# A nanobody against an Imm33 domain-containing protein

Our target is a bacterial immunity protein containing an Imm33 domain: MGLGASIVSNNILRNKANIKWIFREDSVDELDNGWRFFSKIDTEEYLSHSENMSVCDWSTIVEIESAVLSIFNVPIGTELILIYEGEKKYFLDSNTGEKIF

Here is our starting nanobody, numbered sequentially rather than by an antibody scheme: EVQLVESGGGVVQPGRSLRLSCAASGFLMKYKVLHWVRQAPGKGLEWIGNIDTDGTTDYNPSLKSLVTISRDDSTNTLYLQMNSLRAEDTAIYYCARSRPFSYYLDYWGKGTLVTVSS

Predicted complex (target, then binder):
């Protein structure tokens, strides 16, 4: 079993928008690594439909956005925002506003 | 420490308007969904509405014409404007937060009492 699977918005998988909202939550089964990835264009209505989300291996998420390599070990309960500034990317803790990585 | 503190409650006459404030500290409000909830004496909780991170609002349909929720992320403050107040609007009013894409309200204020009485 690799690094598990995550829940990801289909807007991310279909290249409609970049990753923005990132949550590490309790796992629902042994495969689930607890990571949830949502885009800036996602709405509560869109994500209320399970067909608009997919389960993806961690390696697939890394292929989409390699910056996530730096956050693998953050604890459950962590909530992050991925910020894009030119060619730089960094994560903010959405509770404290502090840059993490 | 995450805190939400409501203010602006008090006694008002029917037909009048009232604006409540909720001051947030210990977190950046701009990345959270903010909610107003009320509880009338002897009754259950009633969700009033919320305002998402992009400013989009959603309201309880029974209250939609009477309330407006707004936010000022630069001052970490949430507002509830209530118009045409009625006796049945007497309640404790709470602000609460959730993360985007969740309806679980993880932190609540202590509430502010609004009494609508002639």
């Amino acid at each position: 079993m690799g690094l598990g699977a995550s829940i990801v918005s289909n807007n991310i998988l279909r290249n409609k928008a970049n990753i923005k909202w990132i949550f590490r939550e309790d796992s629902v089964d042994e495969l689930d690594n607890g990571w949830r990835f949502f885009s800036k264009i996602d709405t509560e209505e869109y994500l209320s439909h399970s067909e608009n989300m997919s389960v993806c291996d961690w390696s697939t998420i890394v292929e989409i956005e390699s910056a996530v390599l730096s956050i693998f070990n953050v604890p459950i309960g962590t909530e992050l925002i991925l910020i894009y500034e030119g060619e730089k990317k960094y994560f903010l803790d959405s509770n404290t506003g502090e840059k993490i990585f | 420490e995450v805190q939400l503190v409501e203010s602006g409650g008090g006694v008002v006459q029917p037909g009048r308007s009232l604006r409540l404030s909720c001051a947030a500290s210990g977190f950046l409000m701009k990345y959270k969904v903010l909610h107003w909830v009320r509880q009338a004496p002897g009754k259950g909780l009633e969700w009033i509405g919320n305002i998402d991170t992009d400013g989009t609002t959603d309201y309880n349909p029974s209250l939609k014409s009477l309330v407006t929720i707004s936010r000022d992320d630069s001052t970490n403050t949430l507002y509830l404007q209530m118009n045409s107040l009625r006796a049945e609007d007497t309640a404790i009013y709470y602000c609460a937060r959730s993360r985007p894409f969740s309806y679980y309200l993880d932190y609540w204020g202590k509430g502010t009492l609004v009494t609508v009485s002639s």

Every structure and every change in binding here is computed, and none is confirmed by measurement.

## CDR1 and its neighbouring loops

We begin with L28N/F101Y. Binder L28 makes a backbone hydrogen bond with target N95 and touches T96 and G97, while binder F101 nestles among target W21, F38, D42, T43, E44 and L47. With these mutations, the complex is predicted to be less stable, so we keep the starting design. The mutant cannot be placed reliably, and either change could be responsible.

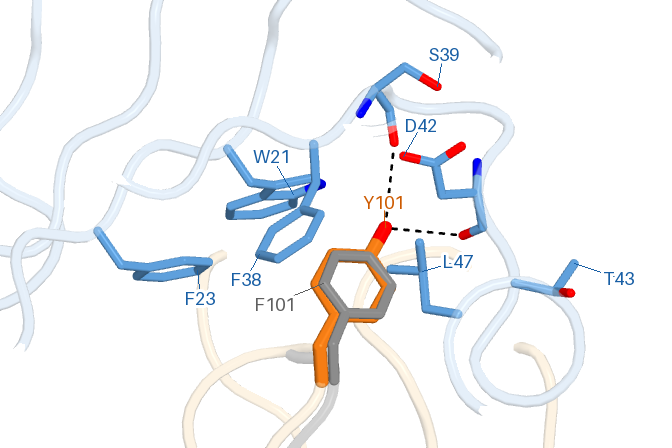
F101Y near target W21, F23, F38 and L47, with the old side chain gray, the new one orange and target residues blue. These views use one predicted model apiece and draw its polar contacts as dashes; only those that persist from model to model count as bonds in the text.

Next is G26E/K32H. Binder G26 grazes target N95, while binder K32 forms a salt bridge with target E79 and a hydrogen bond to N95. This mutant is predicted to be strongly affinity-lowering, and we drop it. Its placement is uncertain, but a shorter, mostly neutral histidine would probably lose the salt bridge.

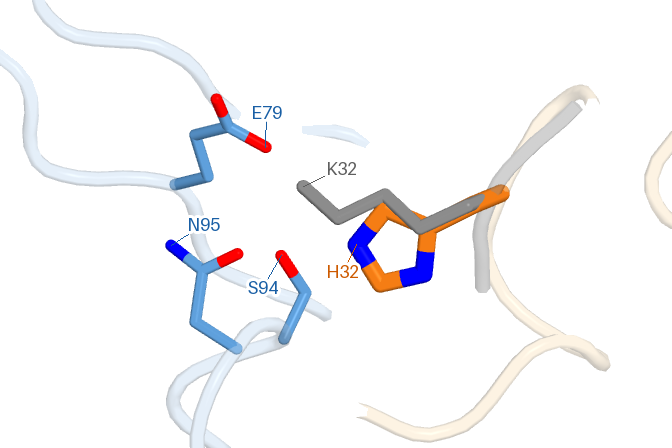
K32H laid onto the earlier design's pose, beside target E79, S94 and N95.

Now take Y31V, at a tyrosine lying against target W21, I81 and S94. This binder should bind far less avidly than the best design so far. No dependable pose emerges, though valine is plausibly too short to cover the same surface.

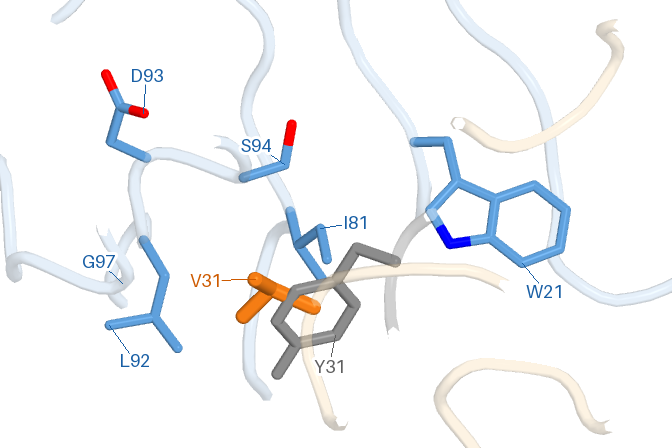
Y31V beside target W21, I81, L92 and S94.

L28V/D52Y changes the leucine beside target N95, T96 and G97, along with a CDR2 aspartate close to target E44. There is reason to expect stronger binding, and we carry both mutations forward. Binder V28 keeps the backbone bond and the T96 contact. Binder Y52 rests against target E44, which loses its hydrogen bond to binder Y103. Removing repulsion between two acids may help, but we cannot separate the two mutations.

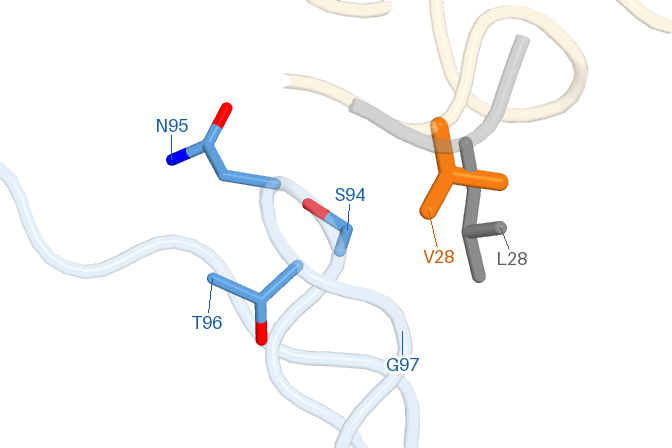
L28V beside target S94, N95, T96 and G97.

## CDR3 and the end of CDR1

R97Y replaces an arginine that now just brushes target N95. Assuming the binder acquires it, the modelled complex will be much less stable. We get no trustworthy pose, and so light a contact does not explain the loss.

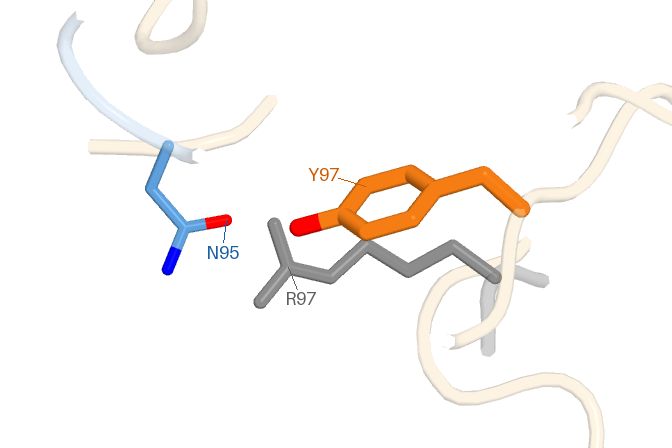
R97Y beside target N95.

Consider Y31D/R99L. Binder Y31 touches target I81 and S94, while binder R99 lies against target F23 and E79 and forms a salt bridge with E25. The prediction marks this pair as severely affinity-lowering. The new contacts are unresolved, and losing either the ring or the positive charge could be the cause.

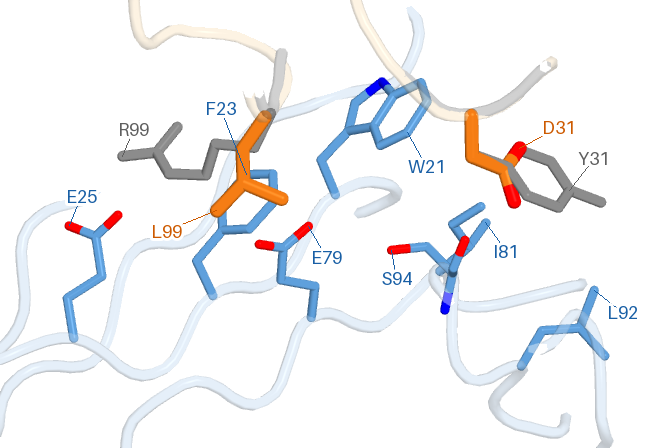
Y31D/R99L laid onto the earlier design's pose, near target F23, E25, E79 and I81.

V33T alters a valine at the fringe of target E44. This binder should bind about as avidly as the best design so far, which we retain. Binder T33 still only skims E44, and binder Y31 gains contact with target W21. Threonine's similar size probably makes it easy to accommodate.

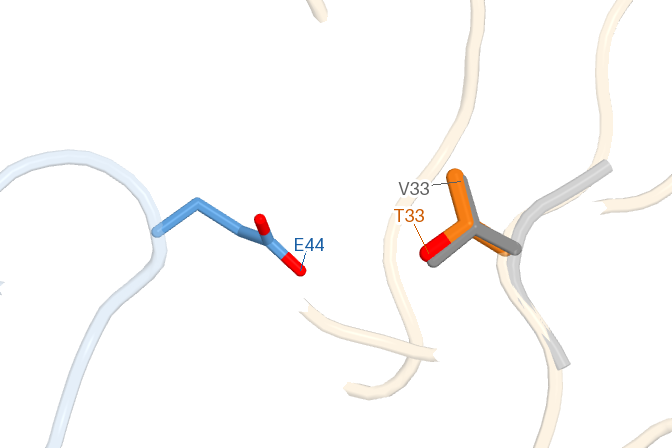
V33T beside target E44.

What about P100N? This proline sits against the rings of target W21 and F23. We have reason to expect much weaker binding. The mutant has no clear placement, but a polar, more flexible asparagine presumably suits those rings poorly.

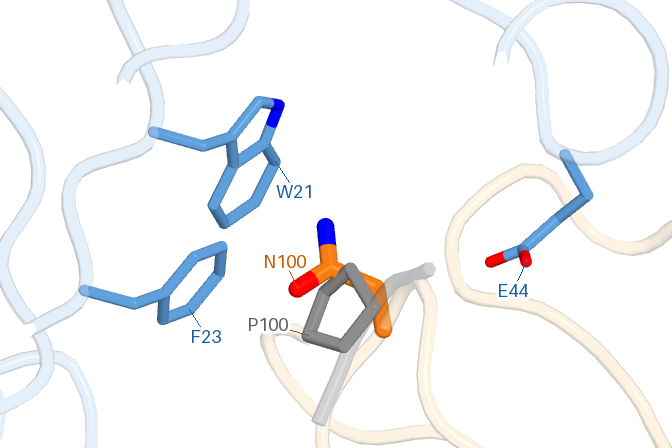
P100N near target W21, F23 and E44.

V28P/F101V changes the valine next to target N95 and T96, and the phenylalanine lodged between target W21, F38 and L47, whose backbone bonds to E44. With both in place, the complex is expected to be far less stable. Without a reliable pose, we can only suggest causes: proline lacks a backbone hydrogen to donate, and valine fills less space than phenylalanine.

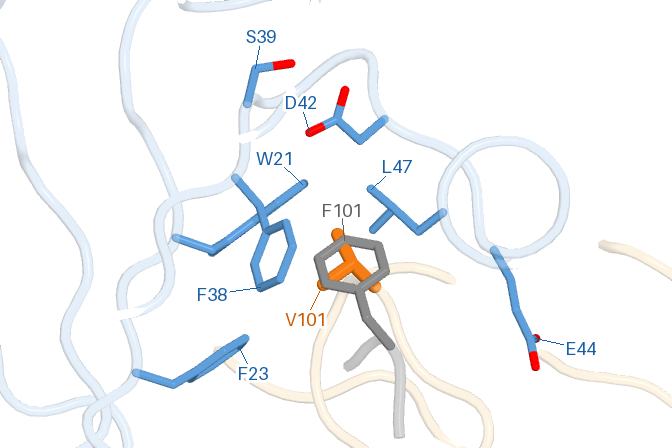
F101V among target W21, F23, F38 and L47.

Then comes V33T/Y103D. Binder V33 lightly touches target E44, and binder Y103 now has no consistent partner. The pair is computed to be affinity-enhancing, so we keep both. Binder T33 remains marginal and D103 makes no lasting contact, which leaves the gain unexplained. Since V33T alone is neutral, the comparison points to Y103D, by itself or together with the threonine.

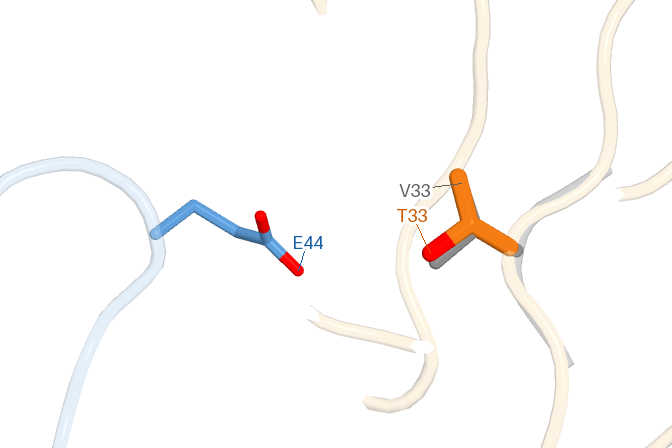
V33T beside target E44.

## CDR2 and the tip of CDR3

In T53F/F101R, the old threonine grazes target W21, and the old phenylalanine contacts target W21, F38, T43, E44 and L47. This mutant should bind much less avidly than the best design so far. Its pose is unsettled. Burying a charge among those nonpolar side chains is probably costly, though bulk at binder position 53 may also matter.

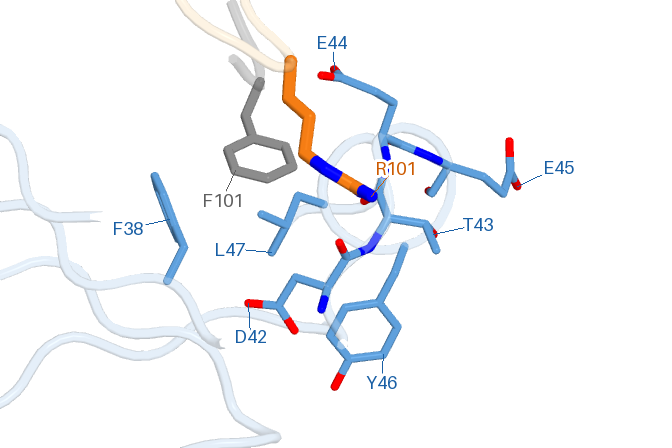
F101R laid onto the earlier design's pose, near target F38, T43, E44 and L47.

R99K/P100R replaces the arginine that touches target F23 and pairs with E25, plus the proline against target W21 and F23. We can expect far weaker binding, with no reliable picture of the new contacts. Lysine keeps the charge, so we might suspect the lost proline, but arginine's reach could count too.

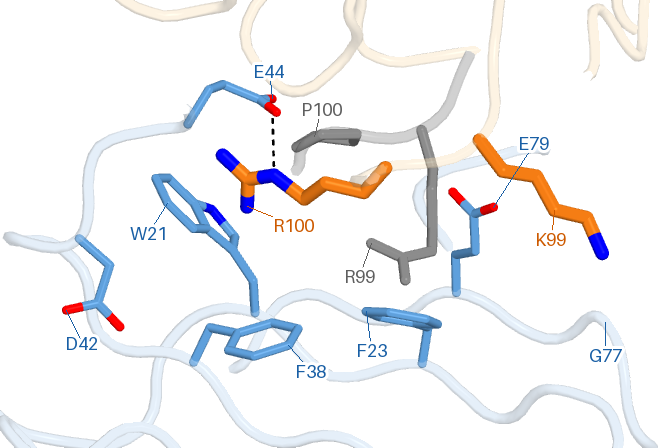
R99K/P100R near target W21, F23, F38 and E79.

T56S changes a CDR2 residue with no persistent target contact. Given this mutation, the complex is predicted to be about as stable as before, and we leave it behind. Serine makes no lasting contact either, which probably explains the indifference.

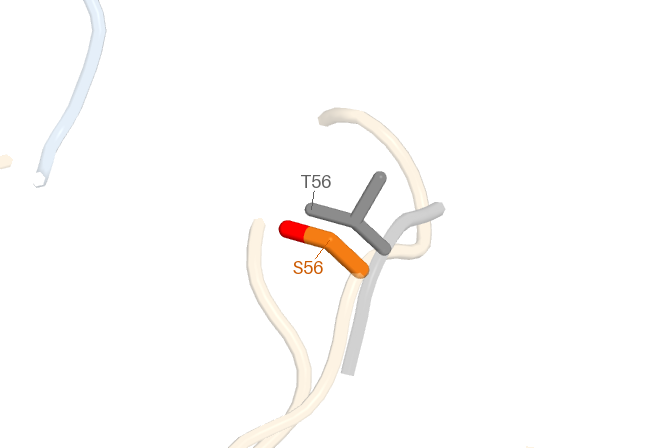
T56S, with no target residue close enough to draw.

## The middle of CDR1

V28W takes us back to the valine that bonds to the backbone of target N95 and touches T96. It is predicted to be affinity-preserving, so valine stays. Tryptophan keeps both contacts and adds target G97, suggesting that extra bulk here is tolerated but buys little.

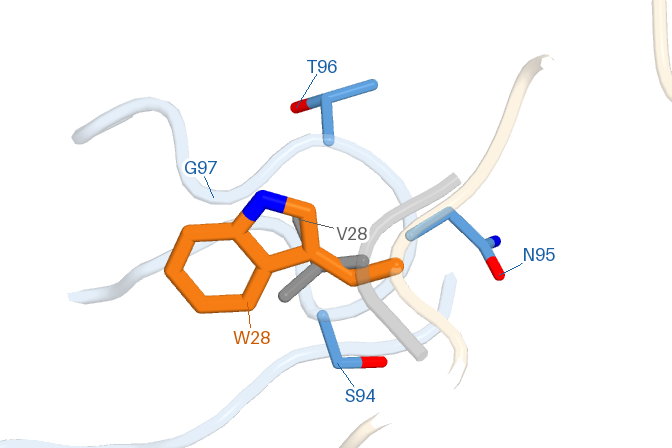
V28W beside target N95, T96 and G97.

Next door, M29F replaces a methionine with no regular target partner. This binder should bind far more avidly than the best design so far, and we adopt it. The phenylalanine has no regular partner either, but its neighbours shift. Binder V28 leaves target N95 and T96 to touch S94 and bond with its backbone, while binder Y31 trades target S94 for L92. The likely effect is indirect, with the new ring repositioning CDR1.

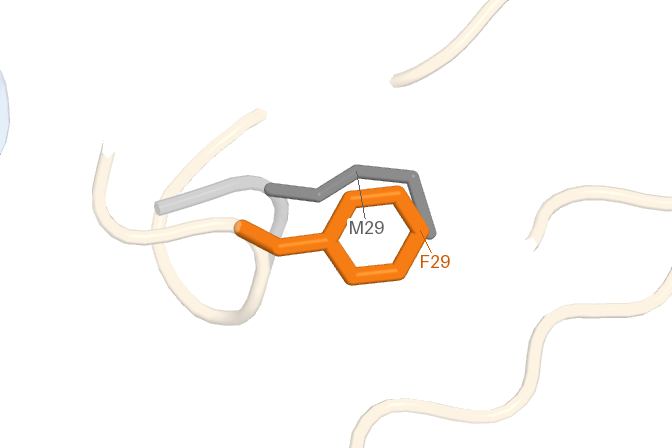
M29F, with no target residue near enough to show.

## The pocket around binder F101

Now we try F101Y alone. The phenylalanine contacts target W21, F23, F38, T43, E44 and L47. Assuming the binder gains this hydroxyl, the modelled complex will be far less stable. Tyrosine hydrogen-bonds to the backbone of target D42 but loses F23 and T43. Binder V28 and Y31 largely revert to their earlier contacts, and binder F27 loses target N95. The added bond apparently cannot repay the disturbed fit.

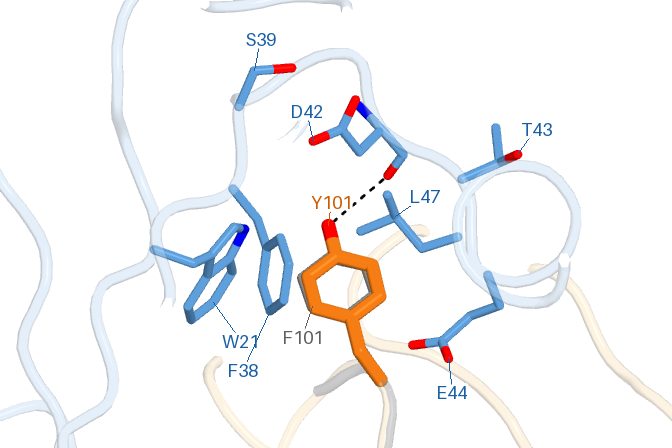
F101Y among target W21, F38, D42, E44 and L47.

F101Y/S102Y changes that same pocket residue, along with a serine that just reaches target E44. There is reason to expect much weaker binding. The mutant cannot be positioned with confidence, but the second tyrosine evidently does not rescue the first.

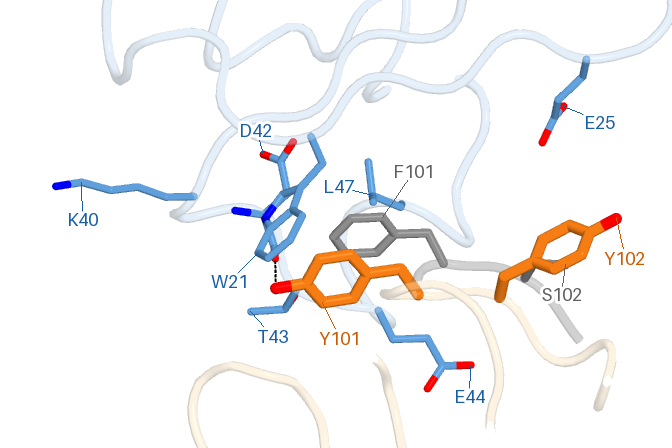
F101Y/S102Y near target W21, D42, E44 and L47.

## The whole interface

Our best design overall carries L28V/M29F/V33T/D52Y/Y103D. Its interface is modelled with confidence, and it is predicted to bind far better than the starting nanobody.

Here is its sequence: EVQLVESGGGVVQPGRSLRLSCAASGFVFKYKTLHWVRQAPGKGLEWIGNIYTDGTTDYNPSLKSLVTISRDDSTNTLYLQMNSLRAEDTAIYYCARSRPFSDYLDYWGKGTLVTVSS

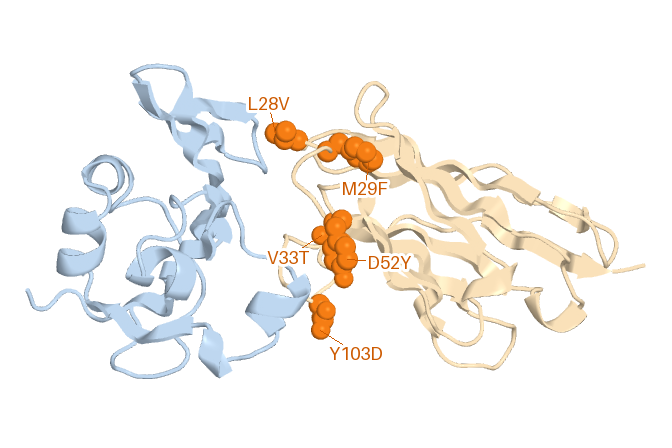
The final complex, with the target pale blue, the binder pale orange and side chains that differ from the start as orange spheres.

So what does this target want? The predictions favor a nonpolar core, with binder P100 against target W21 and F23, binder F101 among those rings and target F38 and L47, and binder Y31 across target W21, I81 and L92.

Around that core, they favor keeping positive side chains: binder K32 for target E79, binder R99 for target E25, and binder R97 near target N95. The evidence for K32 and R99 comes only from double mutants. They also favor phenylalanine at binder position 29, apparently to set the shape of CDR1. Binder position 28 offers a backbone bond and accepts valine or tryptophan, while Y52 and D103 each belong to a favorable pair.

The predictions argue against shrinking binder Y31, replacing P100 or giving up those positive charges, and perhaps against facing target E44 with an acid at binder position 52. At binder position 101, every mutant with a smaller, charged or hydroxyl-bearing side chain is predicted to fare worse, so they favor plain phenylalanine.